The site posed the problem of covering a largely nonpolar patch, built from aromatic rings, leucines and prolines, without stranding the polar side chains and backbone groups around it. The target was a sulfotransferase family protein from Marinicauda salina, possibly a single domain of it, and the binder was a helical miniprotein of 77 residues. All structures and outcomes below were computed from models of the interface, not measured.

Target sequence: MNRFLFILSPPNSGSTALIRLLQTSANTSILKSRKGEGQFVLGAAPFLLYNSLNSKKIIPWRFIKMCWMGSWDTSKNVLVEKTPGNLFRVEELEEWFRPANYIISIRDPYAFSEGLIRRHYKHKSYTWAAQFWIKFARYQKENIELLGRKAVSTRYEDFTDQPAELVRALRKQIDMLDDIDYRRSMKVHSLDGSVERPLTNLNDKQIARLSPEQIAEITRVLSREPELLDYFGYELMD

Starting binder: SYDEIFGQFTDEDFEMIAEVLTDIVDDIMDDPEARKKNIVALKGLLFMLENADQSKPNIRFLKRVVKKLIKRLEAAQ

Each step was compared with the parent, the best design up to that point, beginning with the starting binder.

The F9Y+M16I+V20I+M48F variant was predicted to bind less strongly. The binder's loop residue Phe9 had lain against target Phe47 and Tyr50, whereas tyrosine touched Pro46 and hydrogen-bonded to the backbone of Pro46 and Phe47. In helix 2, Ile16 met Tyr50 more fully than methionine had, while positions 20 and 48 kept their partners. Trading aromatic packing for polar bonds may have been costly, but no edit was isolated.

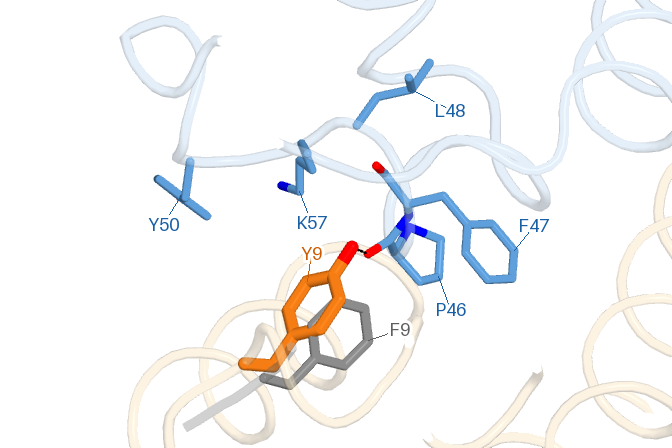
F9Y near target Pro46, Phe47 and Tyr50, with the old side chain gray, the new one orange and target residues blue. These views use one predicted model apiece and draw its polar contacts as dashes; the description keeps to bonds found in a majority of the models.

Owing to I17M+L21N+D23Y+N38D, the modelled complex weakened sharply, and the binder could not be placed reliably. In the parent, Ile17, Leu21 and Asn38 had covered target Pro46 and Leu42 between them, and Asp23 had paired with target Arg34. Bringing polar groups to a greasy surface while removing a salt bridge plausibly did the harm, though the shares could not be separated.

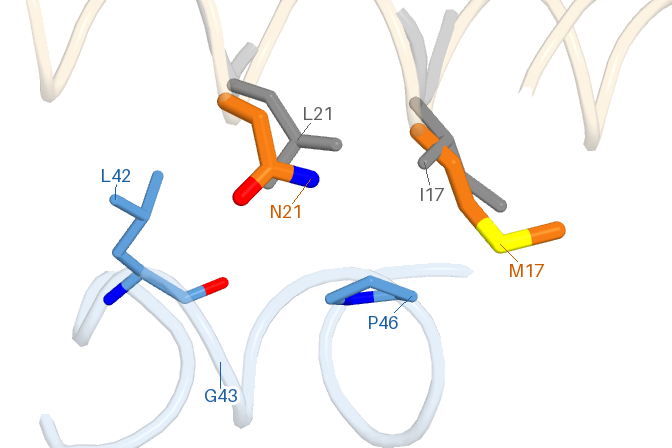
L21N and I17M laid onto the parent's pose, beside target Leu42, Gly43 and Pro46.

Under L21F, the predicted affinity moved downward. The ring kept leucine's partners in the middle of helix 2, target Leu42 and Pro46, and added Gly43. Binder Leu45 reached target Phe63, but binder Val25 came away from target Leu42. The larger side chain may have crowded a spot that leucine already filled.

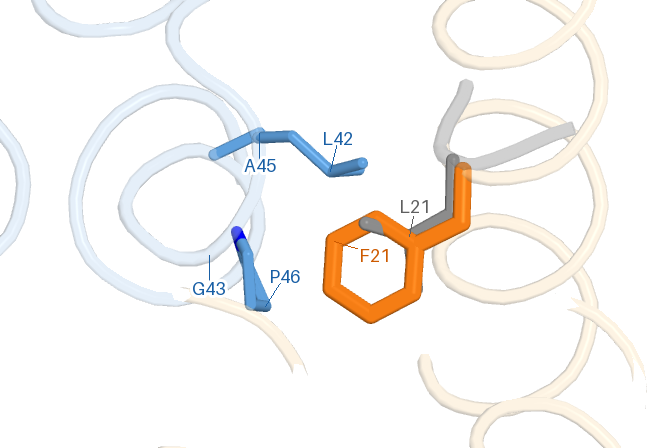
L21F among target Leu42, Gly43, Ala45 and Pro46.

Next came I5L, which tended to improve binding in the model. Isoleucine in helix 1 had rested on target Phe47 and Pro60, and leucine held both while also reaching Ile58. Moving the branch one carbon farther from the backbone apparently fitted the same nonpolar volume to more of the patch. This variant became the parent.

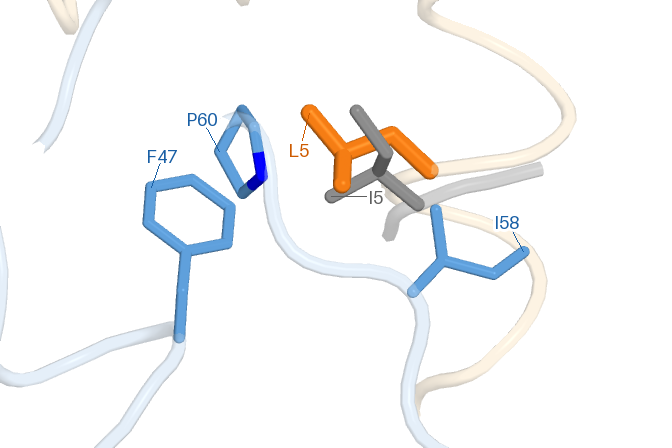
I5L against target Phe47, Ile58 and Pro60.

For the L42H variant, predicted binding to the target deteriorated severely. The binder's Leu42, in helix 3, had touched the target's own Leu42. Histidine met target Pro46 instead, and the binder adopted a different pose. A flat, polar ring seemed a poor substitute in a contact between two aliphatic side chains.

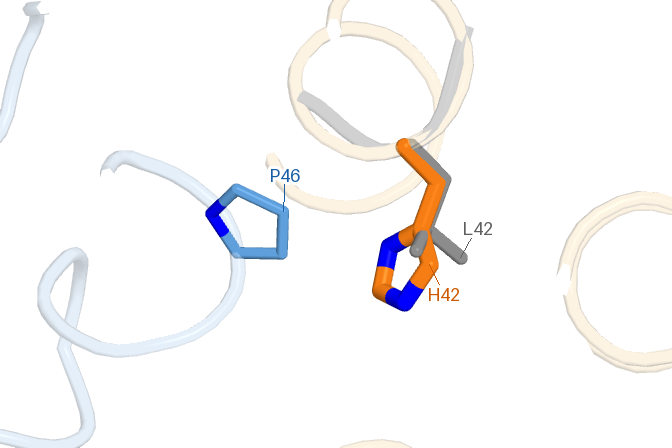
L42H near target Pro46, with the old binder laid onto the new pose.

The D13L variant was predicted to bind less strongly. Aspartate in helix 2 had lain against target Tyr50, and leucine did the same. Added hydrophobicity brought no new partner, and the contacts did not explain the loss.

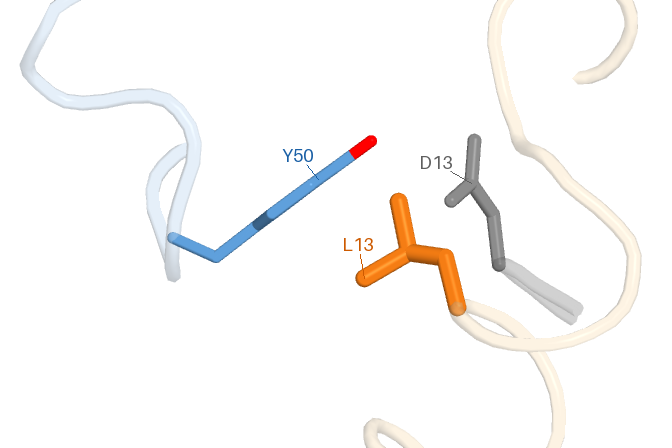
D13L beside target Tyr50.

With L5R+D13A+V25I+L42I, the complex was expected to weaken greatly, and no dependable arrangement emerged. Arginine put a charge where Leu5 had nestled among target Phe47, Ile58 and Pro60, which made it a likely culprit. However, the binder residue facing target Tyr50 had also shrunk, and those facing target Leu42 had changed shape.

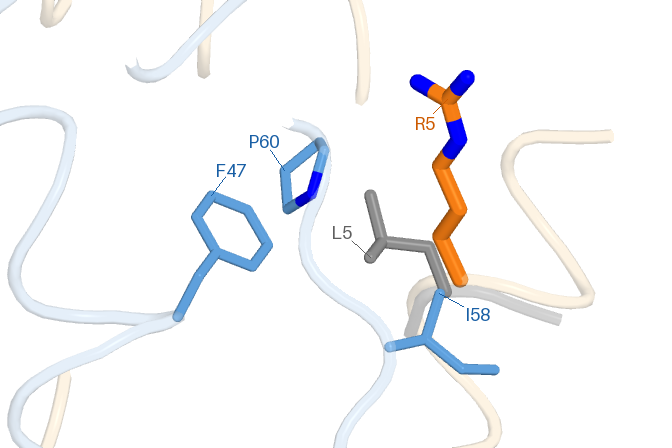
L5R laid onto the parent's pose, near target Phe47, Ile58 and Pro60.

Under M48S, the computed affinity fell steeply, and the binder's position became uncertain. Met48 had extended from helix 3 to target Phe47, Pro60 and Phe63. Serine was presumably too short and polar to fill that space. As a lone edit, it marked this methionine as a major support of the modelled interface.

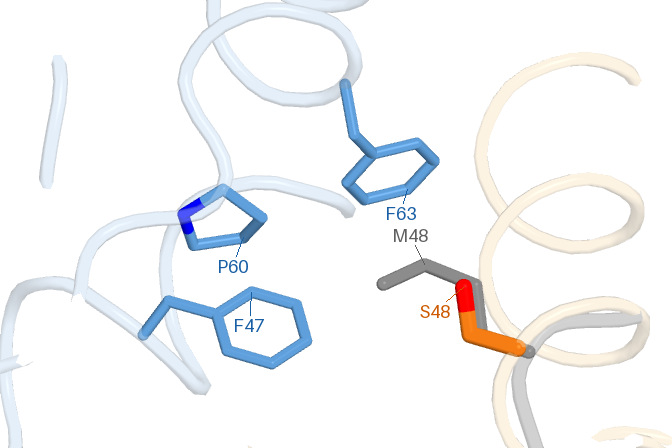
M48S facing target Phe47, Pro60 and Phe63.

The following edit, I24Q, tended to leave predicted binding about where it was. Isoleucine in helix 2 had covered target Phe40 and Leu42, while glutamine kept Leu42 and hydrogen-bonded to the Phe40 backbone. Binder Leu21 and Val25 lost touch with target Leu42, and binder Lys37 no longer lay against target Gly70. The new bond may have offset the lost packing, and the parent was retained.

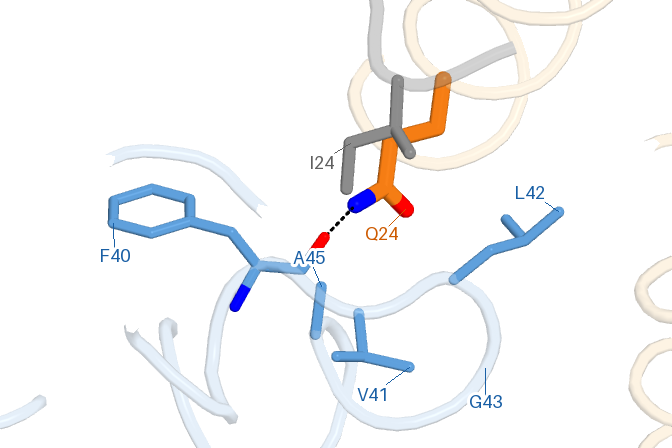
I24Q beside target Phe40, Val41 and Leu42.

For the A41Q variant, computed binding improved by a wide margin. Alanine in helix 3 had only grazed target Gly43, Phe63 and Cys67. Glutamine lay against Cys67 and hydrogen-bonded to Ser71 and to the backbone of Gly43 and Cys67. Its amide, both a donor and an acceptor, appeared to satisfy polar groups beyond the reach of a methyl. The edit joined I5L in the parent.

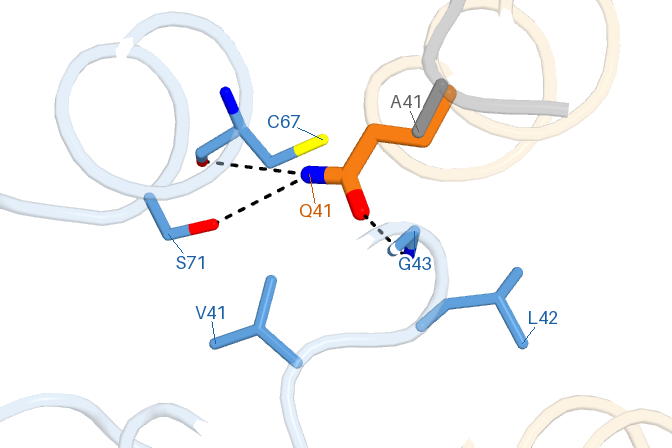
A41Q among target Gly43, Cys67 and Ser71.

The D13Q variant was expected to bind less strongly. In the new parent, Asp13 hydrogen-bonded to target Asn51, and glutamine kept that bond while also touching Tyr50. The contacts again gave no reason for the decline. Since leucine had also fared worse, the short length or negative charge of aspartate may have mattered.

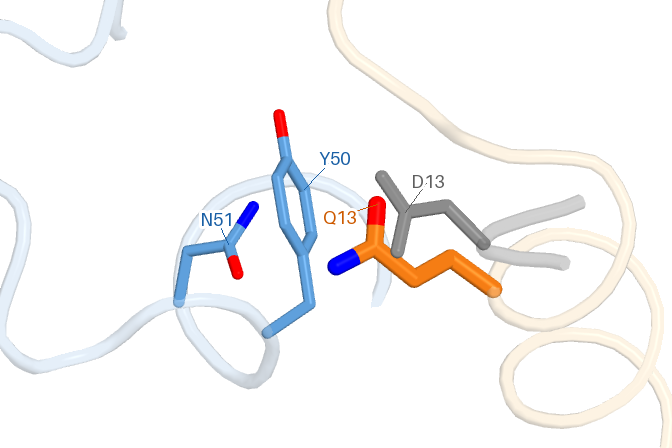
D13Q near target Tyr50 and Asn51.

Owing to Q8F+V20K+Q41R+L45V, the predicted complex weakened. Phe8 in helix 1 spread over target Lys56, Lys57 and Ile58, exchanging glutamine's bond to the Ile58 backbone for a backbone bond to Asn51. Lys20 left target Tyr50 for Phe40 and brought its positive charge near Arg34. Arg41 kept Cys67 and Ser71 but lost the bond to Gly43. Val45 shifted from target Phe47 to Pro46 and Phe63, and binder Phe9 also left Phe47. Charge repulsion, the missing bonds and poorer coverage of Phe47 were all possible causes.

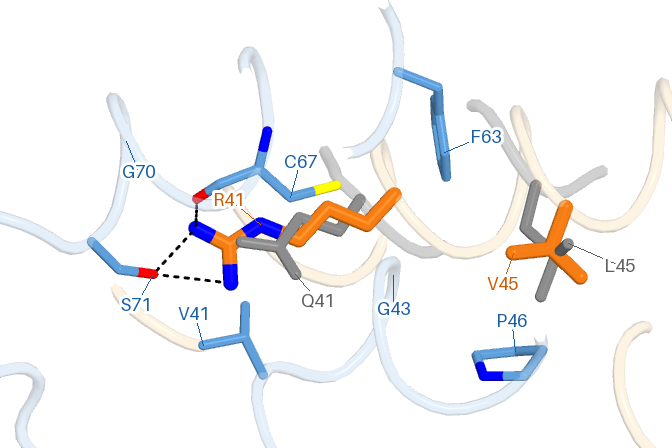
Q41R and L45V with target Gly43, Pro46, Phe63, Cys67 and Ser71.

Under D23E, the expected affinity hardly moved. Asp23 in helix 2 had no consistent partner in this parent, and the longer glutamate formed a salt bridge with target Arg34. Such a pair may gain little where water competes for both charges. The edit was not kept.

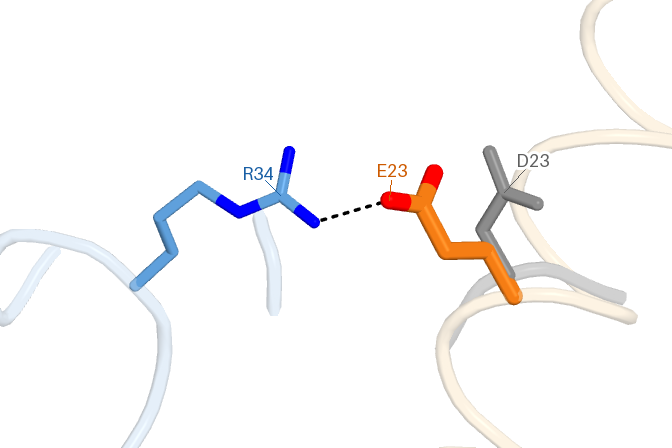
D23E near target Arg34.

Then came M16E, which tended to leave modelled binding alone. Met16 had rested on target Tyr50 and hydrogen-bonded to it through the binder backbone, while glutamate made no lasting contact. The methionine's contribution therefore seemed small, and the parent stood.

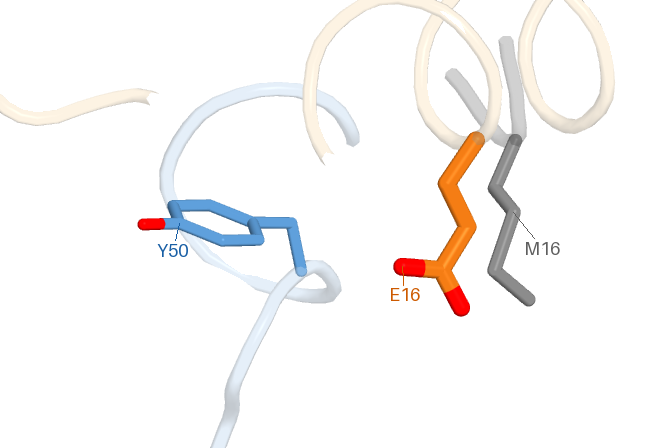
M16E beside target Tyr50.

For the L5I+Q8G+F9L+Q41A variant, predicted binding deteriorated drastically, with no trustworthy placement of the binder. The step reversed both accepted edits, removed the side chain that had bonded to the backbone of target Ile58, and took the ring of binder Phe9 off target Phe47. The reversals alone would only have restored the starting binder, which had docked, so the edits at positions 8 and 9 likely contributed.

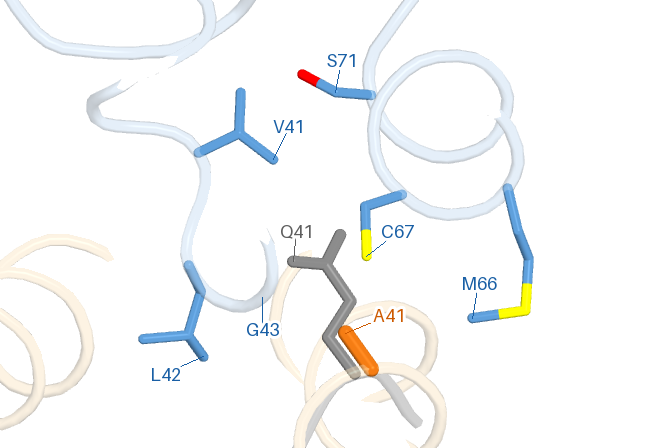
Q41A with target Gly43, Cys67 and Ser71.

The E4W variant was predicted to bind about as strongly as the parent. Tryptophan in helix 1 lay on target Ile58, as glutamate had. Meanwhile, binder Leu5 lost Ile58 and binder Met48 lost target Pro60. The large ring seemed to redistribute packing without adding to it, and it was not carried forward.

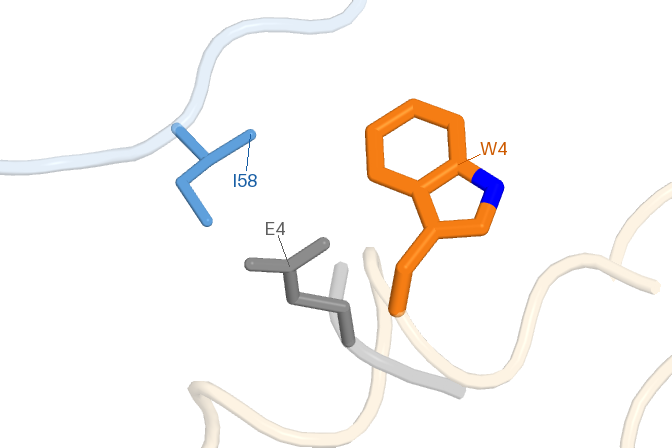
E4W against target Ile58.

Owing to M16E+V20T+I24L+N38G, the computed complex strengthened. Thr20 gave up valine's contact with target Leu49 but stayed on Tyr50 and hydrogen-bonded to it. Leu24 held target Phe40 and Leu42 and extended to Arg34. This time Glu16 preserved methionine's contacts with Tyr50. Gly38 only brushed target Leu42, and binder Gln41 lost its bond to the Cys67 backbone. M16E alone had been neutral, so the gain presumably involved the other edits, perhaps the new hydroxyl or the wider reach of leucine. All were kept.

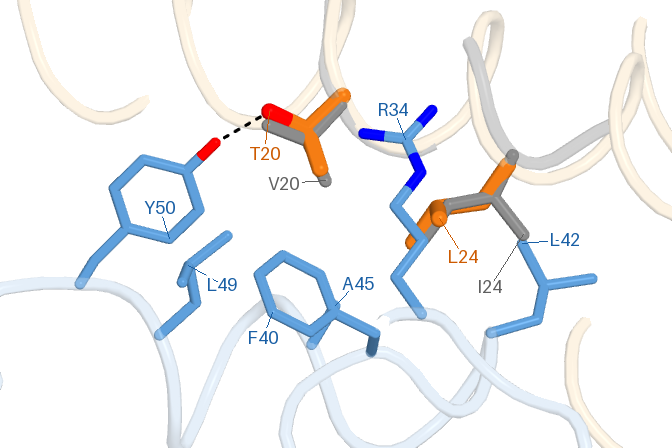
I24L and V20T with target Arg34, Phe40, Leu42, Leu49 and Tyr50.

That variant, I5L+M16E+V20T+I24L+N38G+A41Q relative to the start, was the best overall. It was predicted to bind far better than the starting binder, with a confidently modelled interface.

Final binder: SYDELFGQFTDEDFEEIAETLTDLVDDIMDDPEARKKGIVQLKGLLFMLENADQSKPNIRFLKRVVKKLIKRLEAAQ

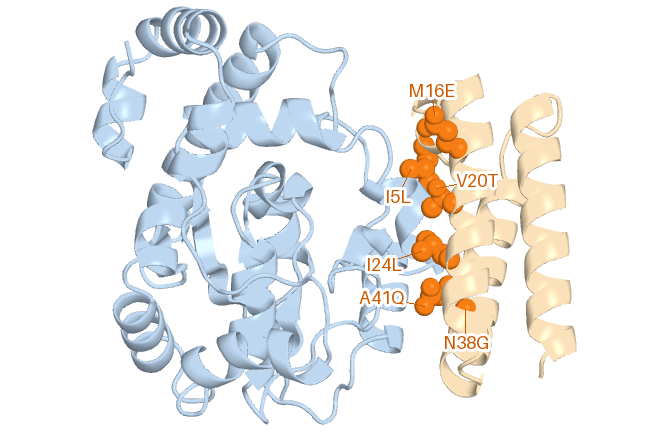
The final complex, with the target pale blue, the binder pale orange and side chains that differ from the start as orange spheres.

The predictions favored well-fitted nonpolar side chains across the core of this site. Binder Leu5 and Met48, backed by Phe6, Phe9 and Leu45, covered the patch around target Phe47. Binder Ile17, Leu21, Leu24, Val25 and Leu42 covered the stretch containing target Phe40, Leu42 and Pro46, where position 24 also tolerated glutamine.

Around that core, the models favored polar groups within reach of specific partners, above all binder Gln41 near target Gly43 and Cys67. Binder position 13 did best as aspartate. The final design also paired its Gln8 with the backbone of target Ile58, Thr20 with target Tyr50 and Asp27 with target Arg34, although none of these was tested alone.

The predictions argued against a small polar residue at binder position 48, histidine at 42 and an aromatic ring at 21. Less certainly, because the edits came in groups, they discouraged positive charge at 5 or 20 and replacement of Phe9. Extra bulk at position 4 and an added salt bridge from position 23 brought no expected gain.